# Side-chain replacements in a minibinder against a winged helix-turn-helix protein

The target was a winged helix-turn-helix domain-containing protein from Bacteroidales.

Target sequence: MKSDSIETITAEIKRLLYKENRISINDIMKTIHYPHEMVLIAIGYLLREDSIYFNEQYMIIEYKTFYF

Starting binder sequence: SREKKFKKKIRKLRKKFRKSEKIEDIKERWKELIKLYKKLAEILEEFGVFPEILRIVRKIIKLMEKVEDEEIPFLIIAPEAVLEIFIRIALS

The predicted pose of the binder on its target:
């Protein structure tokens, strides 16, 4: 597990979230061509970075957007 | 019920995880985190639930066991967050 791979995967996840605002974990796994464990690790990093939040009821992640 | 027994075991795991977050020595915290992942795999295998999560957990364990000590401080927050995700899924 290398930190530079995590940075690449997180950037790709952010690009998807910019387009869709919310996306299921399963759809992320299908779209991003990295091993599923590496994708989940990248999602974990984004959660701790406070960039996204996780809704376990629907198994989705959502991009945090702040408006006035 | 079997579901209650499963969730009780997951809640016990969550308690150990919360305690592990207070460990100051980053190498010991990493070792404890690996133990928690292994315990999760044992619980999922015992109850025969979430087979895709079980497969991923096993792969994460193998990845974590290969991480060099110098990388631990930079990496540890990610598998901690993933464990929390798995616990939340299991309890939902």
């Amino acid at each position: 597990m290398k930190s530079d791979s995590i940075e690449t995967i997180t950037a790709e996840i952010k690009r998807l979230l910019y387009k869709e605002n919310r996306i299921s974990i399963n759809d992320i796994m299908k779209t991003i061509h990295y091993p599923h464990e590496m994708v989940l690790i990248a999602i974990g990093y984004l959660l701790r970075e406070d960039s996204i939040y996780f809704n376990e009821q629907y198994m989705i992640i959502e991009y945090k957007t702040f408006y006035f | 019920s079997r579901e209650k027994k499963f969730k009780k075991k997951i809640r016990k795991l969550r308690k150990k995880f919360r305690k592990s977050e207070k460990i100051e020595d980053i190498k010991e915290r990493w070792k404890e985190l690996i133990k928690l992942y292994k315990k999760l795999a044992e619980i999922l295998e015992e109850f025969g639930v979430f087979p895709e999560i079980l497969r991923i957990v096993r792969k994460i364990i193998k990845l974590m066991e290969k991480v060099e000590d110098e990388e631990i401080p930079f990496l540890i927050i990610a598998p901690e967050a993933v464990l929390e995700i798995f616990i939340r899924i299991a309890l939902s």

All structures were computed, and each effect came from comparing predicted complexes rather than from measurement.

## Round 1: E80L

Predicted affinity for the target decreased following E80L, with the starting design as the reference. In binder helix 4, E80 had only grazed target R48, and the leucine could not be placed with confidence. Losing a negative charge near that arginine may have mattered, although the uncertain structure left this tentative. The reference kept E80.

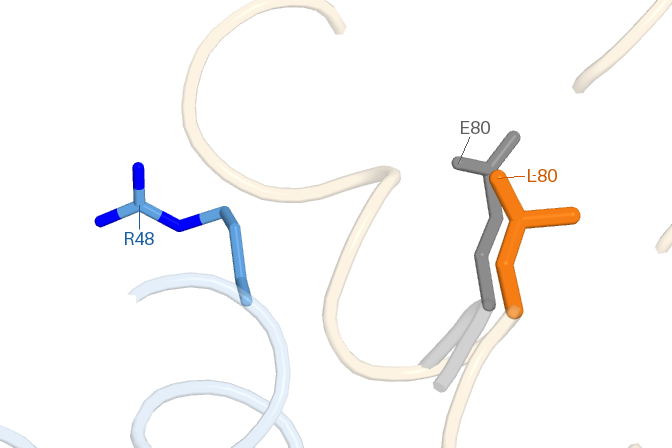
E80L beside target R48, with the old side chain in gray, the new one in orange and the target in blue. In every panel, a dashed line is a polar contact in that particular model; the text follows the consensus of the predictions, so the two can differ.

## Round 2: I77Q

I77Q in the binder was expected to raise affinity greatly. The isoleucine, in helix 4, had lain against target Y45 and R48, whereas glutamine touched only R48. The gain therefore came without added packing, perhaps because a flexible polar amide suited the arginine's charged surroundings better than a branched hydrocarbon did. This variant became the reference.

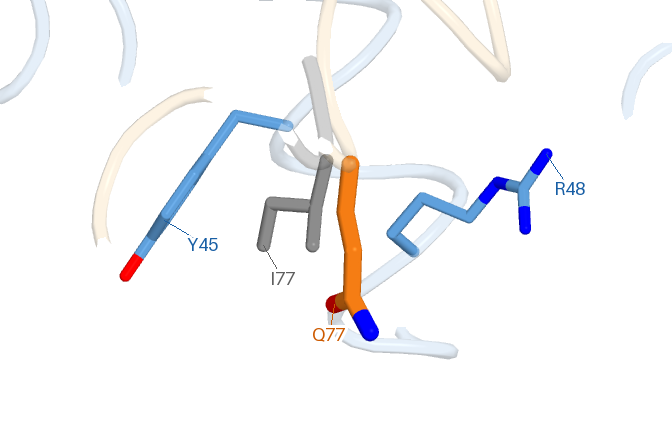
I77Q with target Y45 and R48.

## Round 3: P79F

The P79F variant was predicted to bind less tightly than the reference. Phenylalanine met target I41 from helix 4, as proline had, but binder A78 came away from I41, binder V67 left target M1, and binder E21 lost its salt bridge to target R48. The large ring probably fitted only by shifting its surroundings. Proline was retained.

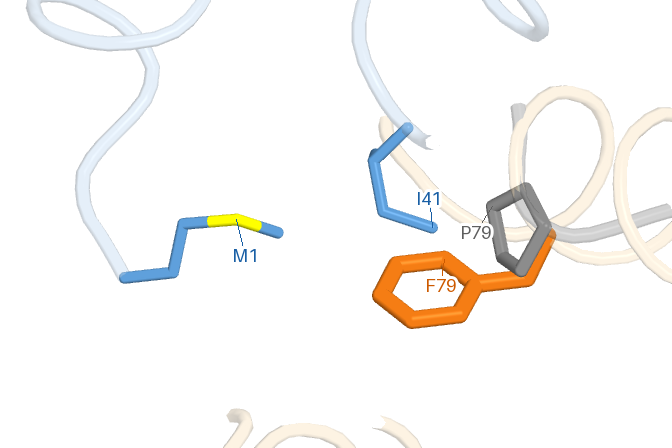
P79F with target M1 and I41.

## Round 4: Q77Y

Variant Q77Y, modelled against the target, showed a large loss in affinity. Tyrosine preserved the packing on target R48 and added a backbone hydrogen bond to it, so the contacts did not explain the loss. Taken with the isoleucine result, it suggested that this position preferred a slender polar side chain to a largely hydrophobic one. Q77 stayed.

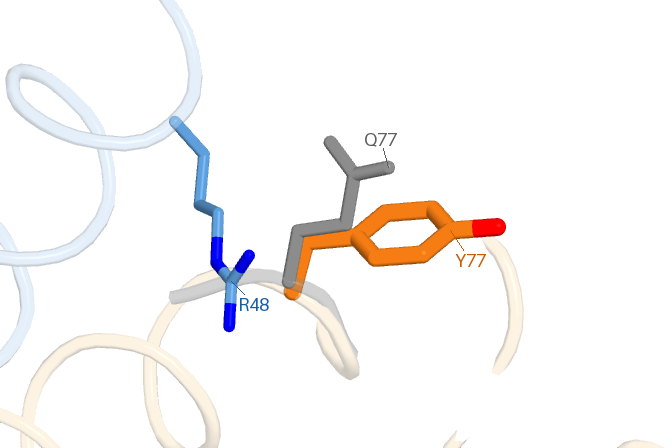
Q77Y beside target R48.

## Round 5: F74K

The F74K replacement seemed to help predicted binding. Phenylalanine, early in helix 4, had made no lasting contact with the target, while lysine rested against target S3. Nearby, binder E71 gained a hydrogen bond to the backbone of S3, and binder L75 reached target K2. Exchanging the ring for a flexible, charged chain may have helped the target's polar N-terminus settle against the helix. The new reference carried I77Q and F74K.

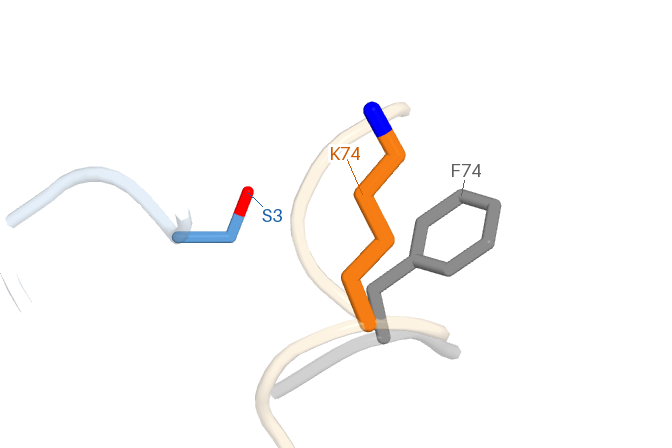
F74K beside target S3.

## Round 6: L75N

For L75N, the computed binding verdict was strongly unfavorable. From helix 4, leucine had nestled among target M1, K2, S3 and I6, whereas the placement of asparagine was unreliable. A shorter, polar side chain would be a poor substitute in that packing and costly to strip of water, which plausibly accounted for the loss. Leucine was kept.

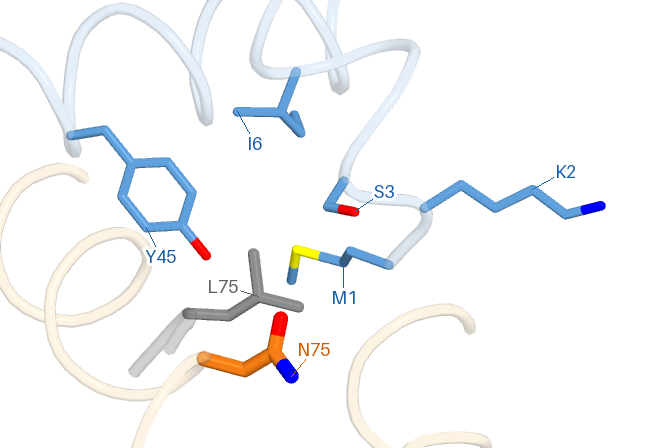
L75N with target M1, K2, S3, I6 and Y45.

## Round 7: A81E

Relative to the reference, predicted affinity fell sharply following A81E. Alanine in helix 4 had sat against target G44 and R48. Glutamate kept both contacts, reached target L47 and formed a salt bridge with R48, while binder R88 gained packing on target E56. However, binder E21 lost its own bridge to R48. One ion pair had thus displaced another, probably at the price of crowding a charged group into the narrow space opposite the target glycine. The replacement was dropped.

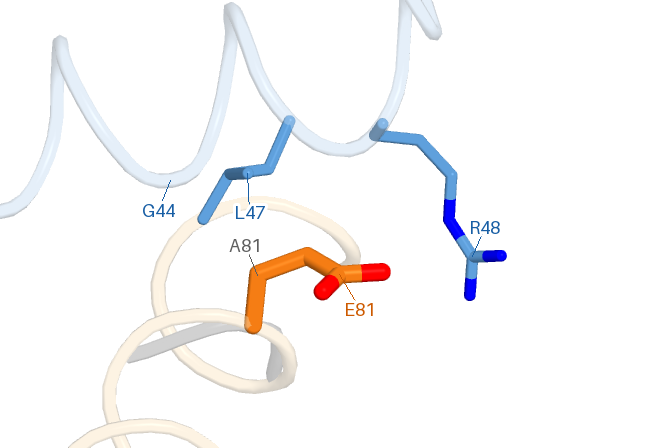
A81E with target G44, L47 and R48.

## Round 8: I89V

I89V was expected to leave affinity essentially intact. Near the end of binder helix 4, both side chains leaned on target M59. Valine is also branched and hydrophobic, so the extra carbon of isoleucine appeared dispensable. With no clear gain, the reference retained I89.

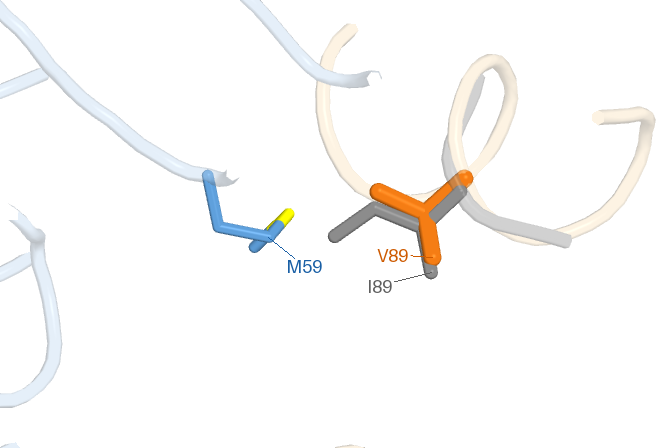
I89V beside target M59.

## Round 9: A78I

The modelled complex with the A78I variant was much weaker than with the reference. Both residues touched target I41 and Y45 from helix 4, but the interface rearranged elsewhere. Binder L63 lost target M1 and E37, and binder V67 also lost M1. New contacts did not compensate: a hydrogen bond from binder E52 to target H36, a salt bridge from binder K59 to target E37, and packing of binder R88 on target E56. Isoleucine likely acted as a wedge where a methyl group had sufficed, and A78 stayed.

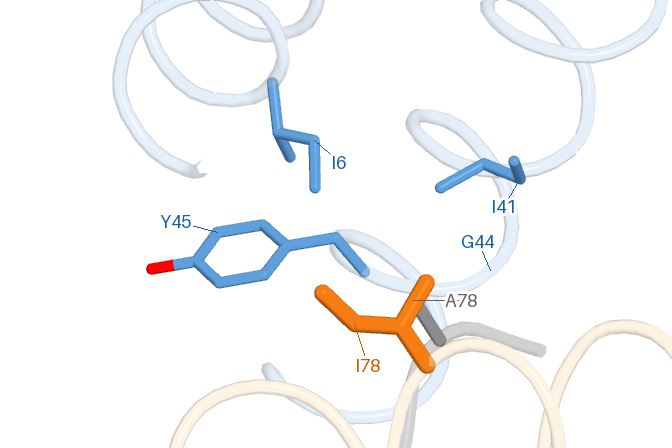
A78I with target I6, I41, G44 and Y45.

## Round 10: E71H

Variant E71H gave a large loss in predicted affinity. At the start of helix 4, glutamate had hydrogen-bonded to the backbone and side chain of target S3, while histidine found no stable partner. Binder L75 also lost its hold on target M1 and S3, and binder L63 left M1. This wider disturbance of the packing may have cost more than the hydrogen bonds themselves. The reference kept E71.

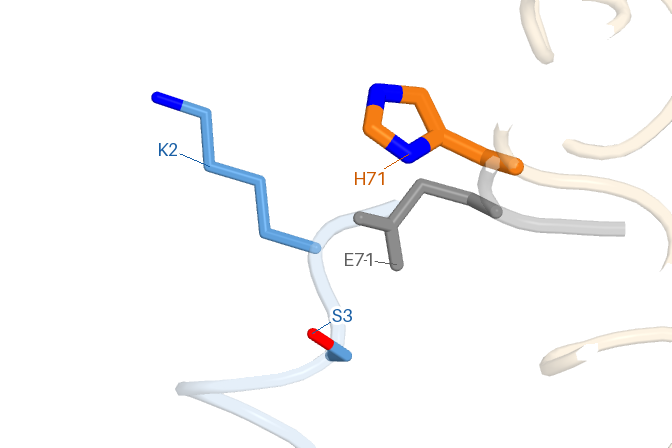
E71H with target K2 and S3.

## Round 11: A81G

The A81G replacement appeared to strengthen binding in the predictions. Alanine had pressed against target G44 and R48, whereas glycine only brushed these and target L47. Binder E84 gained packing on L47, suggesting that removing the methyl group let the helices settle together more comfortably.

The gain came despite apparent costs. Binder R18 and R29 now lay near the like charge of target R48, and binder L63, L75 and P79 lost contact with target E37, K2 and I41, respectively. A81G joined I77Q and F74K in the reference.

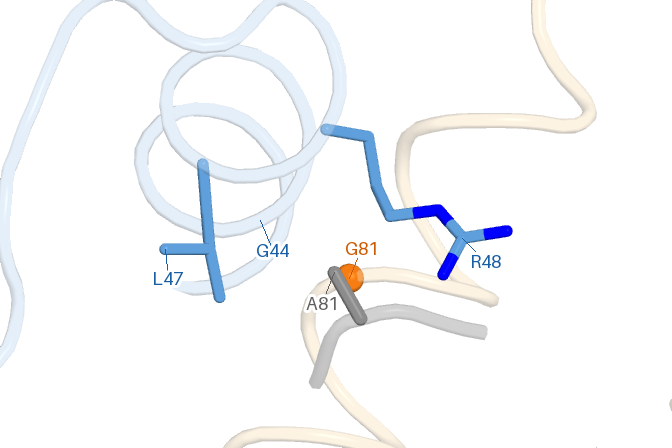
A81G with target G44, L47 and R48.

## Round 12: R88Y

For R88Y, the predicted effect on binding was highly unfavorable. Arginine, late in helix 4, had lain along target F54 and E56, donating a hydrogen bond to the F54 backbone and forming a salt bridge with E56. Tyrosine kept only the packing, and a new contact between binder Q77 and target Y45 did not make up the difference. A rigid, neutral ring seemed poorly matched to this acidic site. R88 was retained.

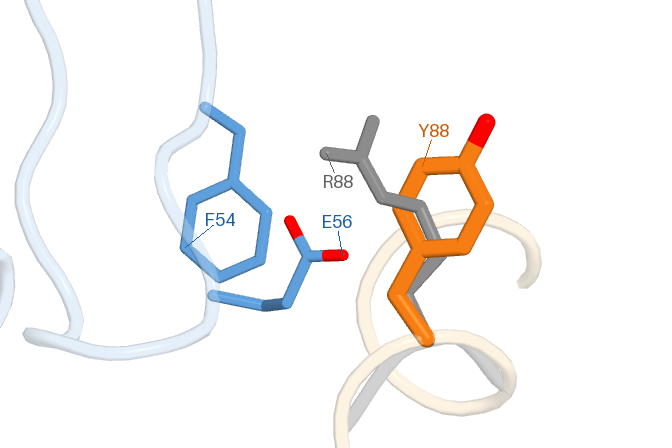
R88Y with target F54 and E56.

## Round 13: L63A

Computed affinity stayed near that of the reference following L63A. Alanine in helix 3 still touched target M1, as leucine had. Binder P79 regained target I41, and binder R18 was no longer close to target R48. Either the bulk of leucine contributed little or these adjustments offset its removal. The reference was unchanged.

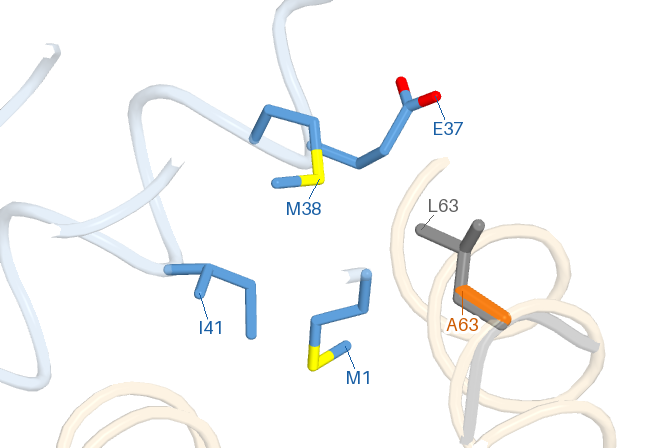
L63A with target M1, E37, M38 and I41.

## Round 14: R88H

R88H in the binder was expected to lower affinity substantially. Histidine scarcely reached target F54 and E56 and made neither the hydrogen bond nor the salt bridge of arginine, although binder L63 recovered contact with target E37. Being shorter and mostly uncharged at neutral pH, histidine probably lacked both the reach and the charge for this site. Arginine stayed.

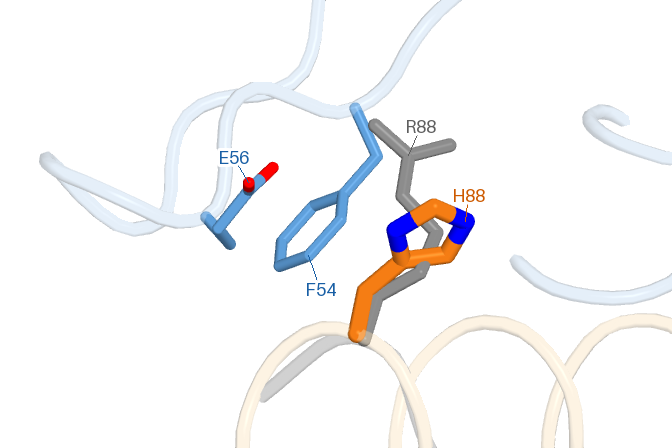
R88H with target F54 and E56.

## Round 15: K59N

The K59N variant was predicted to bind about as tightly as the reference. Lysine in helix 3 had rested on target E37 without forming a salt bridge, and asparagine did the same. The positive charge apparently added little, even beside an acidic residue. The replacement was not carried forward.

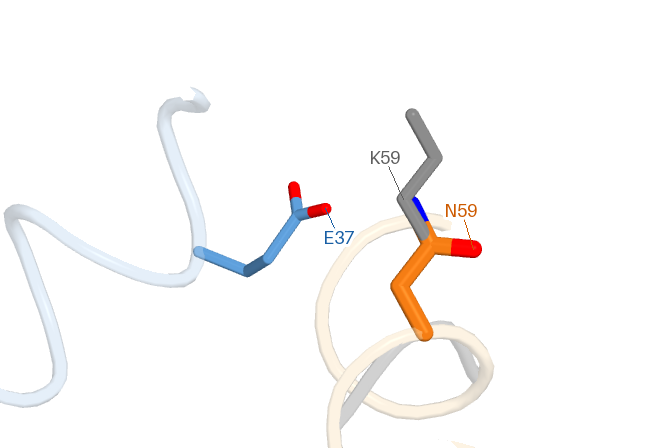
K59N beside target E37.

## Round 16: R88K

Variant R88K, modelled against the target, showed no appreciable change in affinity. Lysine maintained the packing on target F54 and E56 without the hydrogen bond or salt bridge of arginine. Set beside tyrosine and histidine, this suggested that a long, flexible, positive side chain mattered more than those particular bonds. The reference kept R88.

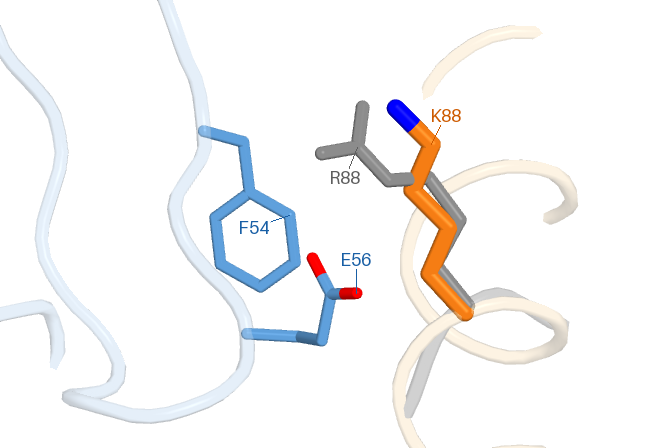
R88K with target F54 and E56.

## Round 17: E71T

The E71T replacement seemed to make little difference to predicted binding. Threonine gave up the hydrogen bonds to target S3 and made no persistent contact, while binder V67 lost target M1 and binder K74 lost S3. Unlike histidine, however, it left the packing of binder L75 intact, which may explain why it was tolerated. E71 remained in the reference.

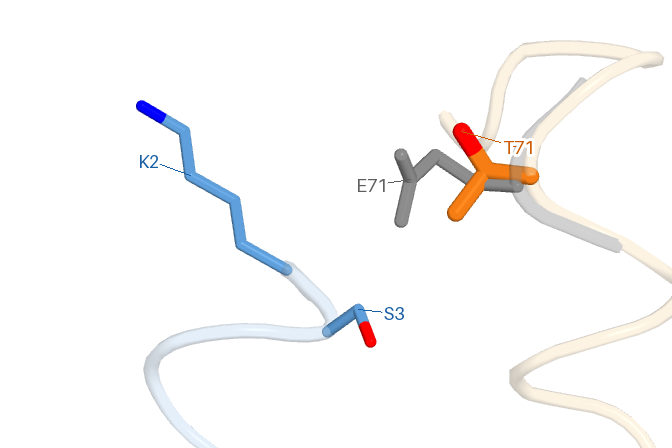
E71T with target K2 and S3.

## Round 18: S92R

For S92R, the computed binding verdict was neutral. Serine at the binder's C-terminus had only skimmed target E56, whereas arginine lay against it and hydrogen-bonded to its backbone. Ordering a long side chain on a terminal loop may have cost as much as these contacts returned. Serine was kept.

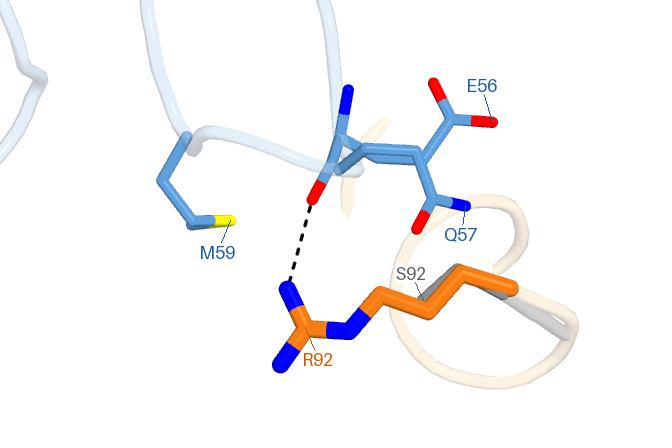
S92R with target E56, Q57 and M59.

## The design with F74K, I77Q and A81G

The best design of the series was the reference established in round 11, which was predicted to bind far better than the starting design and had a confidently modelled interface.

Final binder sequence: SREKKFKKKIRKLRKKFRKSEKIEDIKERWKELIKLYKKLAEILEEFGVFPEILRIVRKIIKLMEKVEDEEIPKLIQAPEGVLEIFIRIALS

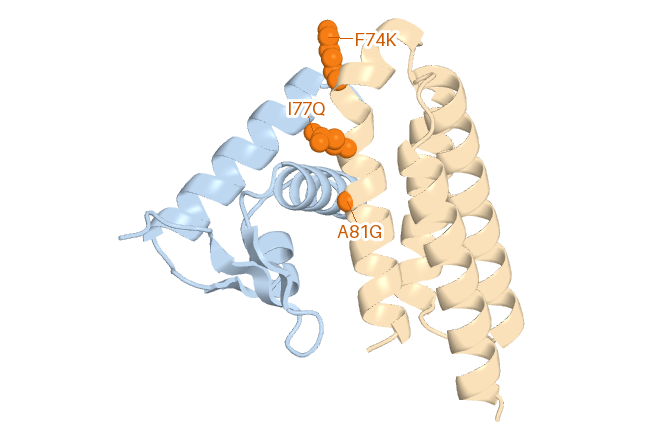
The whole final complex, with the target in pale blue, the binder in pale orange and the side chains that differ from the start as orange spheres.

The predictions favored an interface carried mainly by binder helix 4. Hydrophobic L75 covered target M1, S3 and I6, with lysine preferred to phenylalanine beside it at 74. Binder V82, I85, F86 and I89 met the nonpolar surface of target L40, I41, L47, F54 and M59, although only position 89 of these was varied. Around target R48, the favored binder had glutamine at 77 and salt bridges from E21, E80 and E84. Facing target F54 and E56, it needed a long, positive side chain at 88, either arginine or lysine.

Small residues were favored where the binder approached the target's helix: alanine at 78, proline at 79 and glycine at 81. Binder positions 59, 63, 89 and 92 tolerated the replacements tried, and 71 accepted threonine. The predictions argued against added bulk at 78, 79 or 81, aromatic rings at 71, 77 or 88, a short polar residue at 75 and leucine at 80, even where a replacement offered a new hydrogen bond or salt bridge.